Shaping a nanobody against thioredoxin

The target, a thioredoxin from Alphaproteobacteria: MKEVTDATFKSEVLNSGKPVLVKFGAEWCGPCRMLAPILEEVLAAESANFGIVSVDVDNCPKISAEYGIQSLPTMILFKGGENVAQFMGMMQKEDVISRVKEVI

The starting nanobody, 118 residues long: EVQLVESGGGLVQAGGSLRLSCAASGSFSLNGLSRWYRQAPGKQRELVASITAGNTINYVDSVKGRFTISRDNAENTLYLQMNSLKPEDTAVYYCWDADLSIGARFYWGQGTQVTVSS

Predicted complex (target, then binder):
């Protein structure tokens, strides 16, 4: 799962040709560490339909502030450069897939 | 809504001292992971010091031995004691805190300016 930064967010997320699920996390966030392998499985199953990238809020203060991230983990779905859905907290693989596919 | 409010910044001569304070509004307790960050003009924001719920303390190398992070549970206040200040310590200093309960929420302060003149 690719990590994006304040410098690469526009090109990797906003200008992507397909929907991108952005996971906001941090090293100190236990649930974020548990979510990571779940999202790798989602990506493996769904890479044709949407991408998944990660943002570390400690390394990316500009993007985290811009989207008002105040709790972790938080996922934001971008479609055509627009924030079209947000999901907060732990989720299972099947829930991630179904929630994203309802919107794209 | 929780807000973190920094105070204690200002103008000081090189070699001087300042103590920054950070207080939380409402019923929020500063007892989780607390940090001080700073952002100098034209630079990225950097971590300066941190203190965990278990009271493990870390500093960036450039401030070790000069800065001390502390927390007063009775006052619900986070502090940064800054001694032997140098012109390169000039920055906006930000308080930051995370509630380490389930679903980790975190909060930024508005920042306080520290200016160190030679």
């Amino acid at each position: 799962m690719k990590e994006v930064t304040d410098a690469t967010f526009k090109s990797e997320v906003l200008n992507s040709g397909k929907p991108v699920l952005v996971k906001f996390g941090a090293e100190w966030c236990g649930p974020c560490r548990m979510l990571a392998p779940i999202l790798e499985e989602v990506l493996a199953a769904e890479s044709a339909n949407f991408g998944i990238v990660s943002v570390d809020v400690d390394n990316c203060p500009k993007i985290s502030a811009e989207y008002g991230i105040q709790s972790l983990p938080t996922m934001i779905l971008f479609k055509g450069g627009e924030n079209v859905a947000q999901f907060m907290g732990m989720m299972q693989k099947e829930d991630v897939i179904s929630r994203v596919k309802e919107v794209i | 809504e929780v807000q973190l409010v920094e105070s204690g910044g200002g103008l000081v001569q090189a070699g001087g001292s300042l103590r920054l304070s950070c207080a939380a509004s409402g019923s929020f307790s500063l007892n989780g992971l607390s940090r001080w960050y700073r952002q100098a003009p034209g630079k990225q924001r950097e971590l300066v010091a941190s203190i965990t719920a278990g009271n493990t303390i870390n500093y960036v190398d450039s401030v070790k031995g000069r800065f001390t992070i502390s927390r007063d549970n009775a006052e619900n206040t986070l502090y940064l004691q800054m001694n032997s200040l140098k012109p390169e310590d000039t920055a906006v200093y930000y308080c930051w805190d995370a509630d380490l309960s389930i679903g980790a929420r975190f909060y930024w302060g508005q920042g306080t300016q520290v200016t160190v003149s030679s």

Residues are numbered sequentially along each chain, not by an antibody scheme. The structures here are computed, and every gain, loss or tie is likewise an estimate with no measurement behind it.

The site is mostly loops, around target W28 and the stretch from I69 to L72. The nanobody surrounds W28 with L33 from CDR1 and W96, A98, L100, A104 and F106 from CDR3. The backbones of binder A104 and F106 hydrogen-bond to those of target L72 and Q70, respectively, and binder R35 forms a salt bridge with target D58. All mutations are in the nanobody. Each variant is built from and compared with the current lead, initially the starting design.

How do S101→G and F106→L affect the bound state? Result: it is predicted to be greatly destabilised. Binder S101 has no lasting contact, while F106 lies against target W28, V57, I69, Q70 and L72. The variant cannot be placed reliably, so there are no new contacts to explain the loss. The starting design stays.

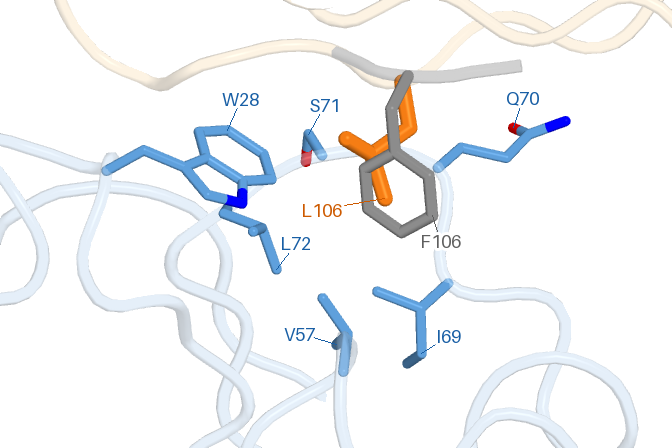
F106→L beside target W28, V57 and I69 to L72, with the old side chain gray, the new one orange and target residues blue. Each close-up shows one of several predicted models, with close polar atoms joined by dashes; only those that persist from model to model count as bonds in the text.

Is the variant with L33→P, R35→L, A104→S and R105→Q a weaker or stronger partner? Result: much weaker, the prediction suggests, with no dependable binding mode. Leucine cannot reproduce the salt bridge to target D58, and proline and serine change residues that flank target W28. Binder R105, which rests on target S71, changes too, so the blame cannot be assigned.

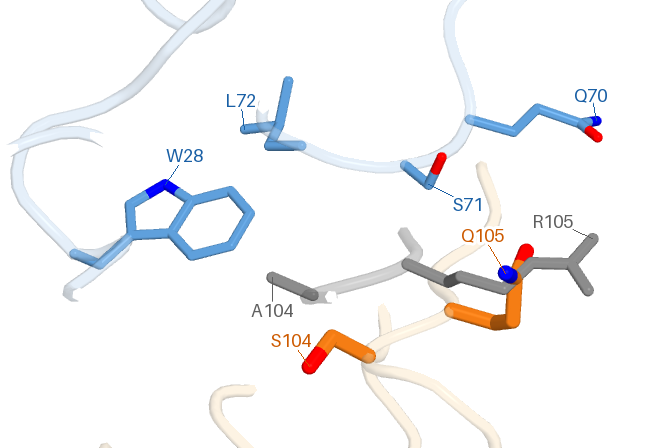
A104→S and R105→Q, overlaid on the earlier pose, near target W28 and Q70 to L72.

Do L100→F and R105→K compromise recognition of the target? Result: yes, predicted recognition is plainly worse. Lysine keeps the charge beside target S71, and phenylalanine keeps a hydrophobe beside target W28, yet the placement becomes uncertain. Shape may matter here as well as chemical class.

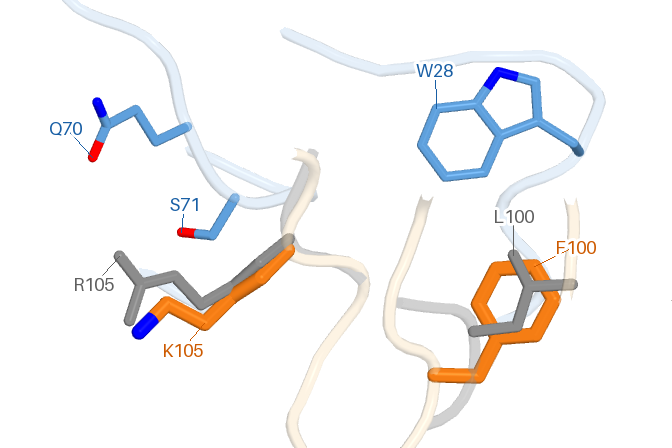
R105→K and L100→F with target W28, Q70 and S71.

What do I57→T and I102→L do to the bound state? Result: the modelled complex is plainly stabilised. Binder position 57, in CDR2, stays clear of the target, while L102 now grazes target P31, which isoleucine did not. So light a touch hardly explains the gain. This variant becomes the current lead.

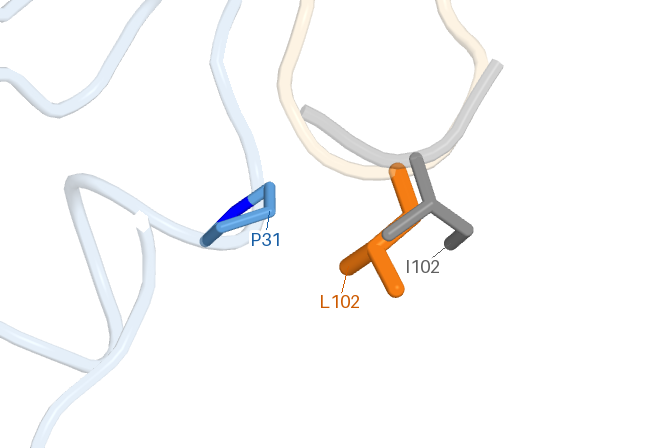
I102→L next to target P31.

Do S101→G, G103→L, A104→V and F106→L make a weaker or stronger partner? Result: a much stronger one, by prediction. Binder L103 settles against target S71, which glycine only brushed. V104 keeps alanine's contact with target W28 and its hydrogen bond to L72, and adds packing against C29, P31 and L72. L106 gives up target I69 but keeps W28, Q70, L72 and its backbone bond. G101 skims target P31, and binder R105 eases away from S71.

S101→G and F106→L fared badly as a pair in the starting design, so context matters. Plausibly the added nonpolar bulk at 103 and 104 fills space along the target's loops, though no mutation is isolated. All four pass into the current lead.

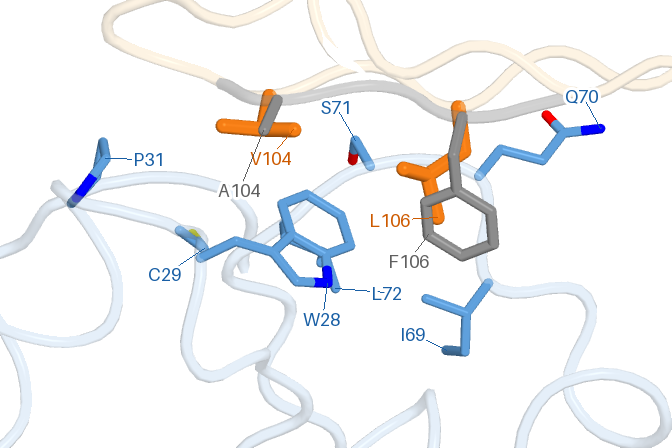
F106→L and A104→V among target W28, C29, P31 and I69 to L72.

Is recognition compromised by L33→E, G101→W and L106→S? Result: yes, severely in the prediction, and no trustworthy pose emerges. Both leucines lie against target W28, so a charge and a small hydroxyl probably leave its ring poorly covered. Tryptophan also adds great bulk near target P31.

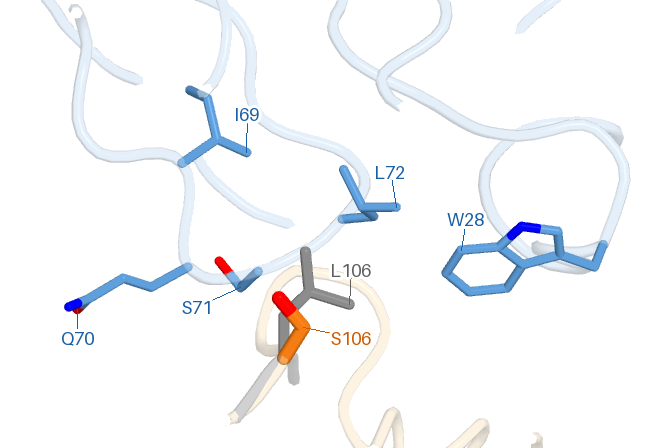
L106→S, overlaid on the earlier pose, with target W28 and I69 to L72.

How would you characterise the impact of W96→Y and L106→H? Result: the computed bound state is greatly destabilised. Both original binder residues touch target W28, and L106 also meets Q70 and L72. The new rings may be too polar or the wrong shape, but the variant's position is too uncertain to tell.

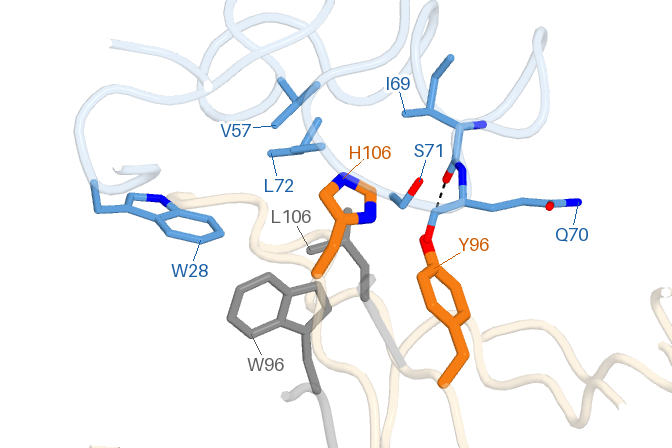
L106→H and W96→Y with target W28, V57 and I69 to L72.

Is the variant with S34→T, T52→D, N55→G and L103→I weaker or stronger? Result: apparently neither, as predicted binding is about the same. The first three positions make no sustained contact before or after. At binder 103, isoleucine leans on target G89 where leucine leaned on S71, perhaps an even trade. None of these is carried forward.

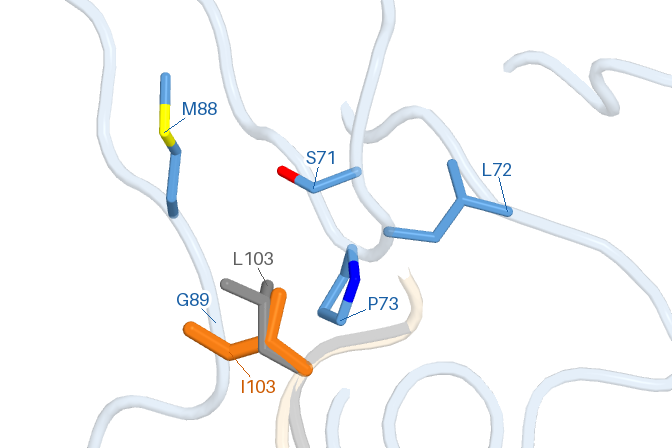
L103→I with target S71, L72, P73, M88 and G89.

Do R35→Y, L103→F and V104→K compromise recognition? Result: yes, a large loss is predicted, with no settled pose. Tyrosine removes the charge facing target D58, and phenylalanine enlarges the residue on target S71. Lysine brings a long, charged chain to valine's nonpolar niche among target W28, C29, P31 and L72, which looks a poor match.

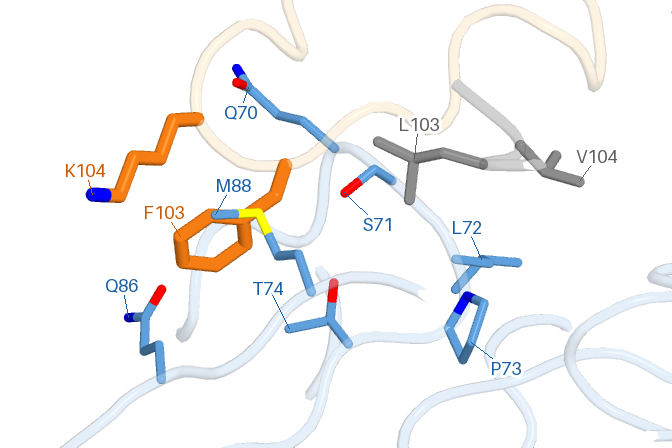
V104→K and L103→F, overlaid on the earlier pose, near target Q70 to T74 and M88.

What is the effect of L33→I, R35→I, L103→A and R105→V on the bound state? Result: it is expected to be much less stable, and its geometry is unresolved. The salt bridge to target D58 is no longer possible, alanine has less reach toward target S71, and the residue beside target W28 changes shape. Binder R105 only brushes target Q70 and S71, so it has little direct contact to lose.

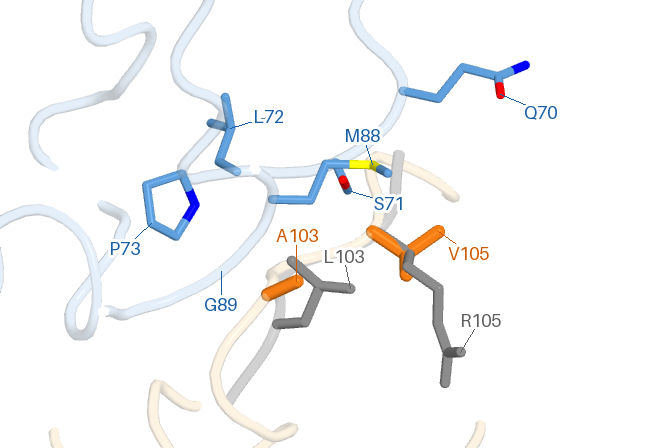
L103→A and R105→V with target Q70 to P73, M88 and G89.

Do R35→Y, W96→M and L106→Y give a weaker or stronger partner? Result: far weaker, it appears from the model, which finds no convincing placement. The mutations remove the charge paired with target D58 and reshape two of the side chains around target W28. Either disturbance could be responsible.

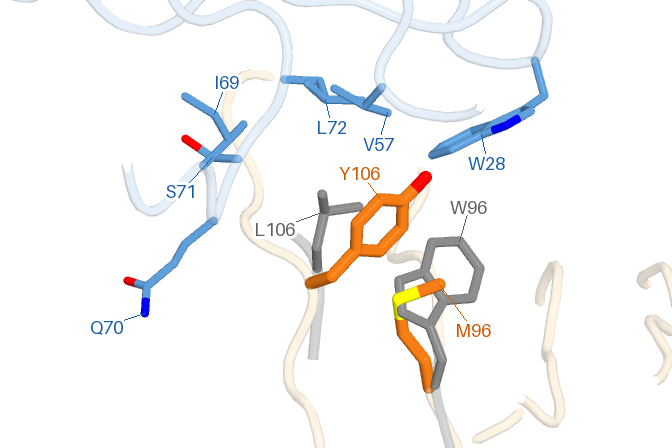
L106→Y and W96→M, overlaid on the earlier pose, with target W28, V57 and I69 to L72.

Does recognition suffer with L33→K, R35→S, L103→I and L106→K? Result: yes, predicted recognition falls sharply, leaving no credible pose. Binder I103 has already appeared in a neutral variant. The likelier causes are the lysines replacing leucines against target W28, and a serine that cannot form the salt bridge to target D58.

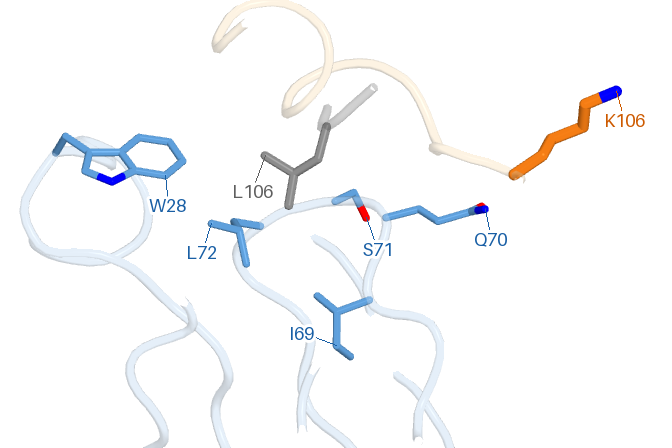
L106→K, overlaid on the earlier pose, with target W28 and I69 to L72.

How does the bound state respond to L33→V, R35→N and L106→R? Result: it is strongly destabilised in the prediction, and the nanobody's position is undetermined. Valine shortens a side chain on target W28, and asparagine offers target D58 no charge. An arginine at 106 probably cannot compensate, since it occupies a largely nonpolar spot by target W28 and L72.

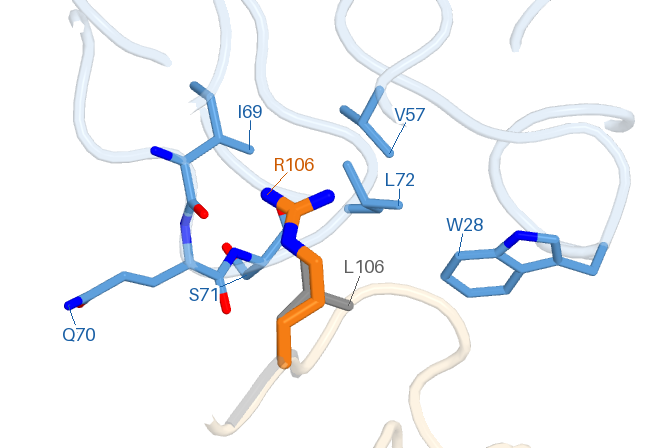
L106→R, overlaid on the earlier pose, with target W28, V57 and I69 to L72.

Is the variant with T52→D, A53→S and D99→Q a weaker or stronger partner? Result: plainly stronger, according to the prediction. None of these CDR2 and CDR3 positions holds a contact before or after, so the interface offers no direct explanation. An effect on loop shape is conceivable. This becomes the current lead, in which binder L103 touches target M88 as well as S71, and L106 lies against target Q70 and L72.

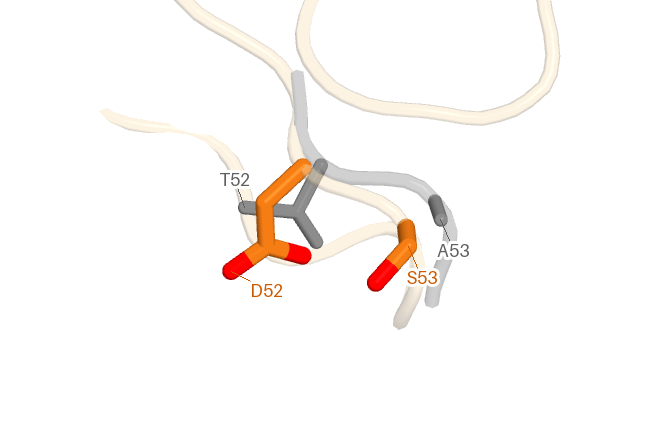
T52→D and A53→S, with no target residue close enough to draw.

Do L33→V, L103→M and L106→D compromise recognition? Result: yes, the computed loss is large and no firm pose remains. Aspartate places a charge where leucine meets target Q70 and L72, which is probably costly. The contacts with target W28 at binder 33, and with S71 and M88 at binder 103, may suffer too.

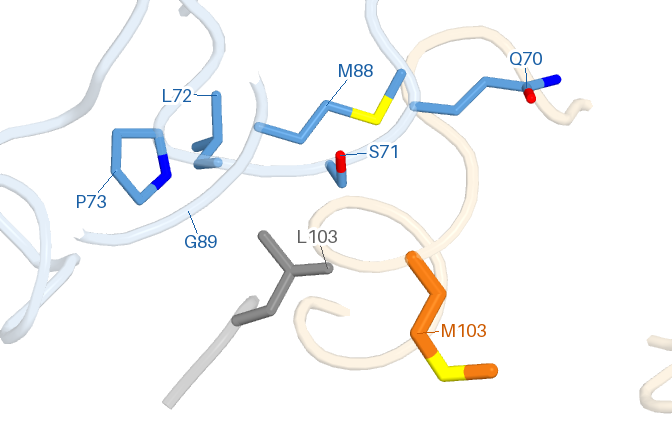
L103→M, overlaid on the earlier pose, with target Q70 to P73, M88 and G89.

What impact do L33→V, G101→L and L102→M have on the bound state? Result: it is predicted to be greatly destabilised. The shorter V33 no longer keeps hold of target W28, while binder 101 and 102 still only graze target P31. The lost packing is the visible suspect, although replacing a flexible glycine could also strain CDR3.

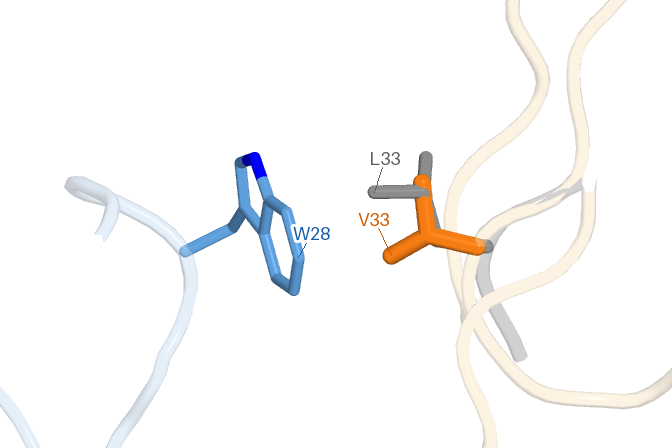
L33→V beside target W28.

Do L33→M, W96→F, L102→F and L103→W make a weaker or stronger partner? Result: much weaker, the modelling indicates. Binder M33 and F96 still meet target W28, R35 now joins them, and F102 skims target P31. W103 trades target S71 for G89 while keeping M88, and binder V104 loses its packing against target L72. The larger side chains may be nudging CDR3 out of its seat.

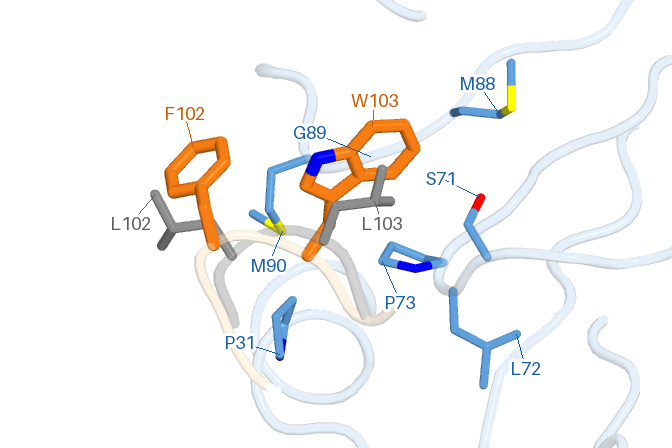
L103→W and L102→F with target P31, S71 to P73 and M88 to M90.

Is recognition compromised by L102→S, L103→Y and L106→V? Result: yes, heavily so in the prediction. Binder S102 still brushes target P31, but Y103 loses M88 and only grazes P31, S71 and L72. V106 keeps its backbone bond to target Q70 but loses the packing on Q70 and L72, and binder V104 again loosens from L72. That bond is apparently insufficient without close side-chain fit.

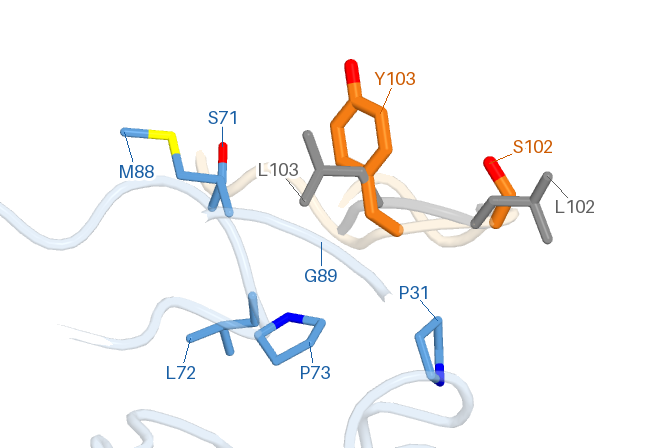
L103→Y and L102→S with target P31, S71 to P73, M88 and G89.

The best design is therefore the current lead, carrying T52→D, A53→S, I57→T, D99→Q, S101→G, I102→L, G103→L, A104→V and F106→L. Its interface is modelled with confidence, and it is predicted to bind far better than the start.

Its sequence: EVQLVESGGGLVQAGGSLRLSCAASGSFSLNGLSRWYRQAPGKQRELVASIDSGNTTNYVDSVKGRFTISRDNAENTLYLQMNSLKPEDTAVYYCWDAQLGLLVRLYWGQGTQVTVSS

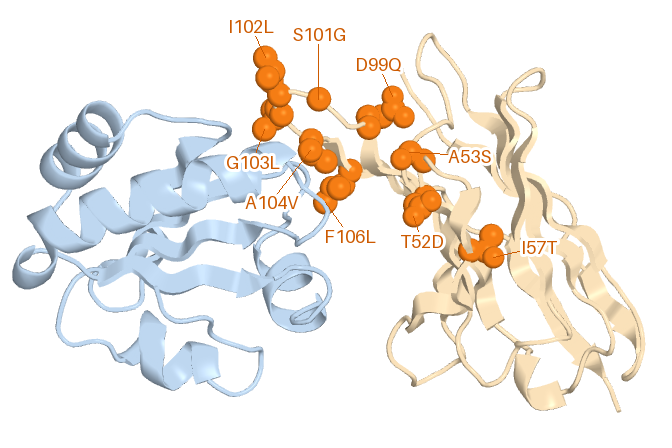
The final complex, target pale blue and nanobody pale orange, with side chains that differ from the start as orange spheres.

So what does this thioredoxin want? The predictions favor a nonpolar surround for target W28, supplied by binder L33, W96, A98, L100 and V104, and an arginine at binder 35 to pair with target D58. They favor backbone hydrogen bonds from binder 104 and 106 to target L72 and Q70, backed by medium-sized aliphatic side chains. That means valine at 104 to reach target C29, P31 and L72, leucine at 106, and leucine or perhaps isoleucine at 103, toward target S71, M88 and G89.

They disfavor charged or polar residues at binder 33, 104 and 106, aromatic rings at 103, shortening L33 or L106, and replacing R35 or W96. Every variant combines several mutations, so these preferences are inferences from combinations, and any one substitution may behave differently with other neighbours.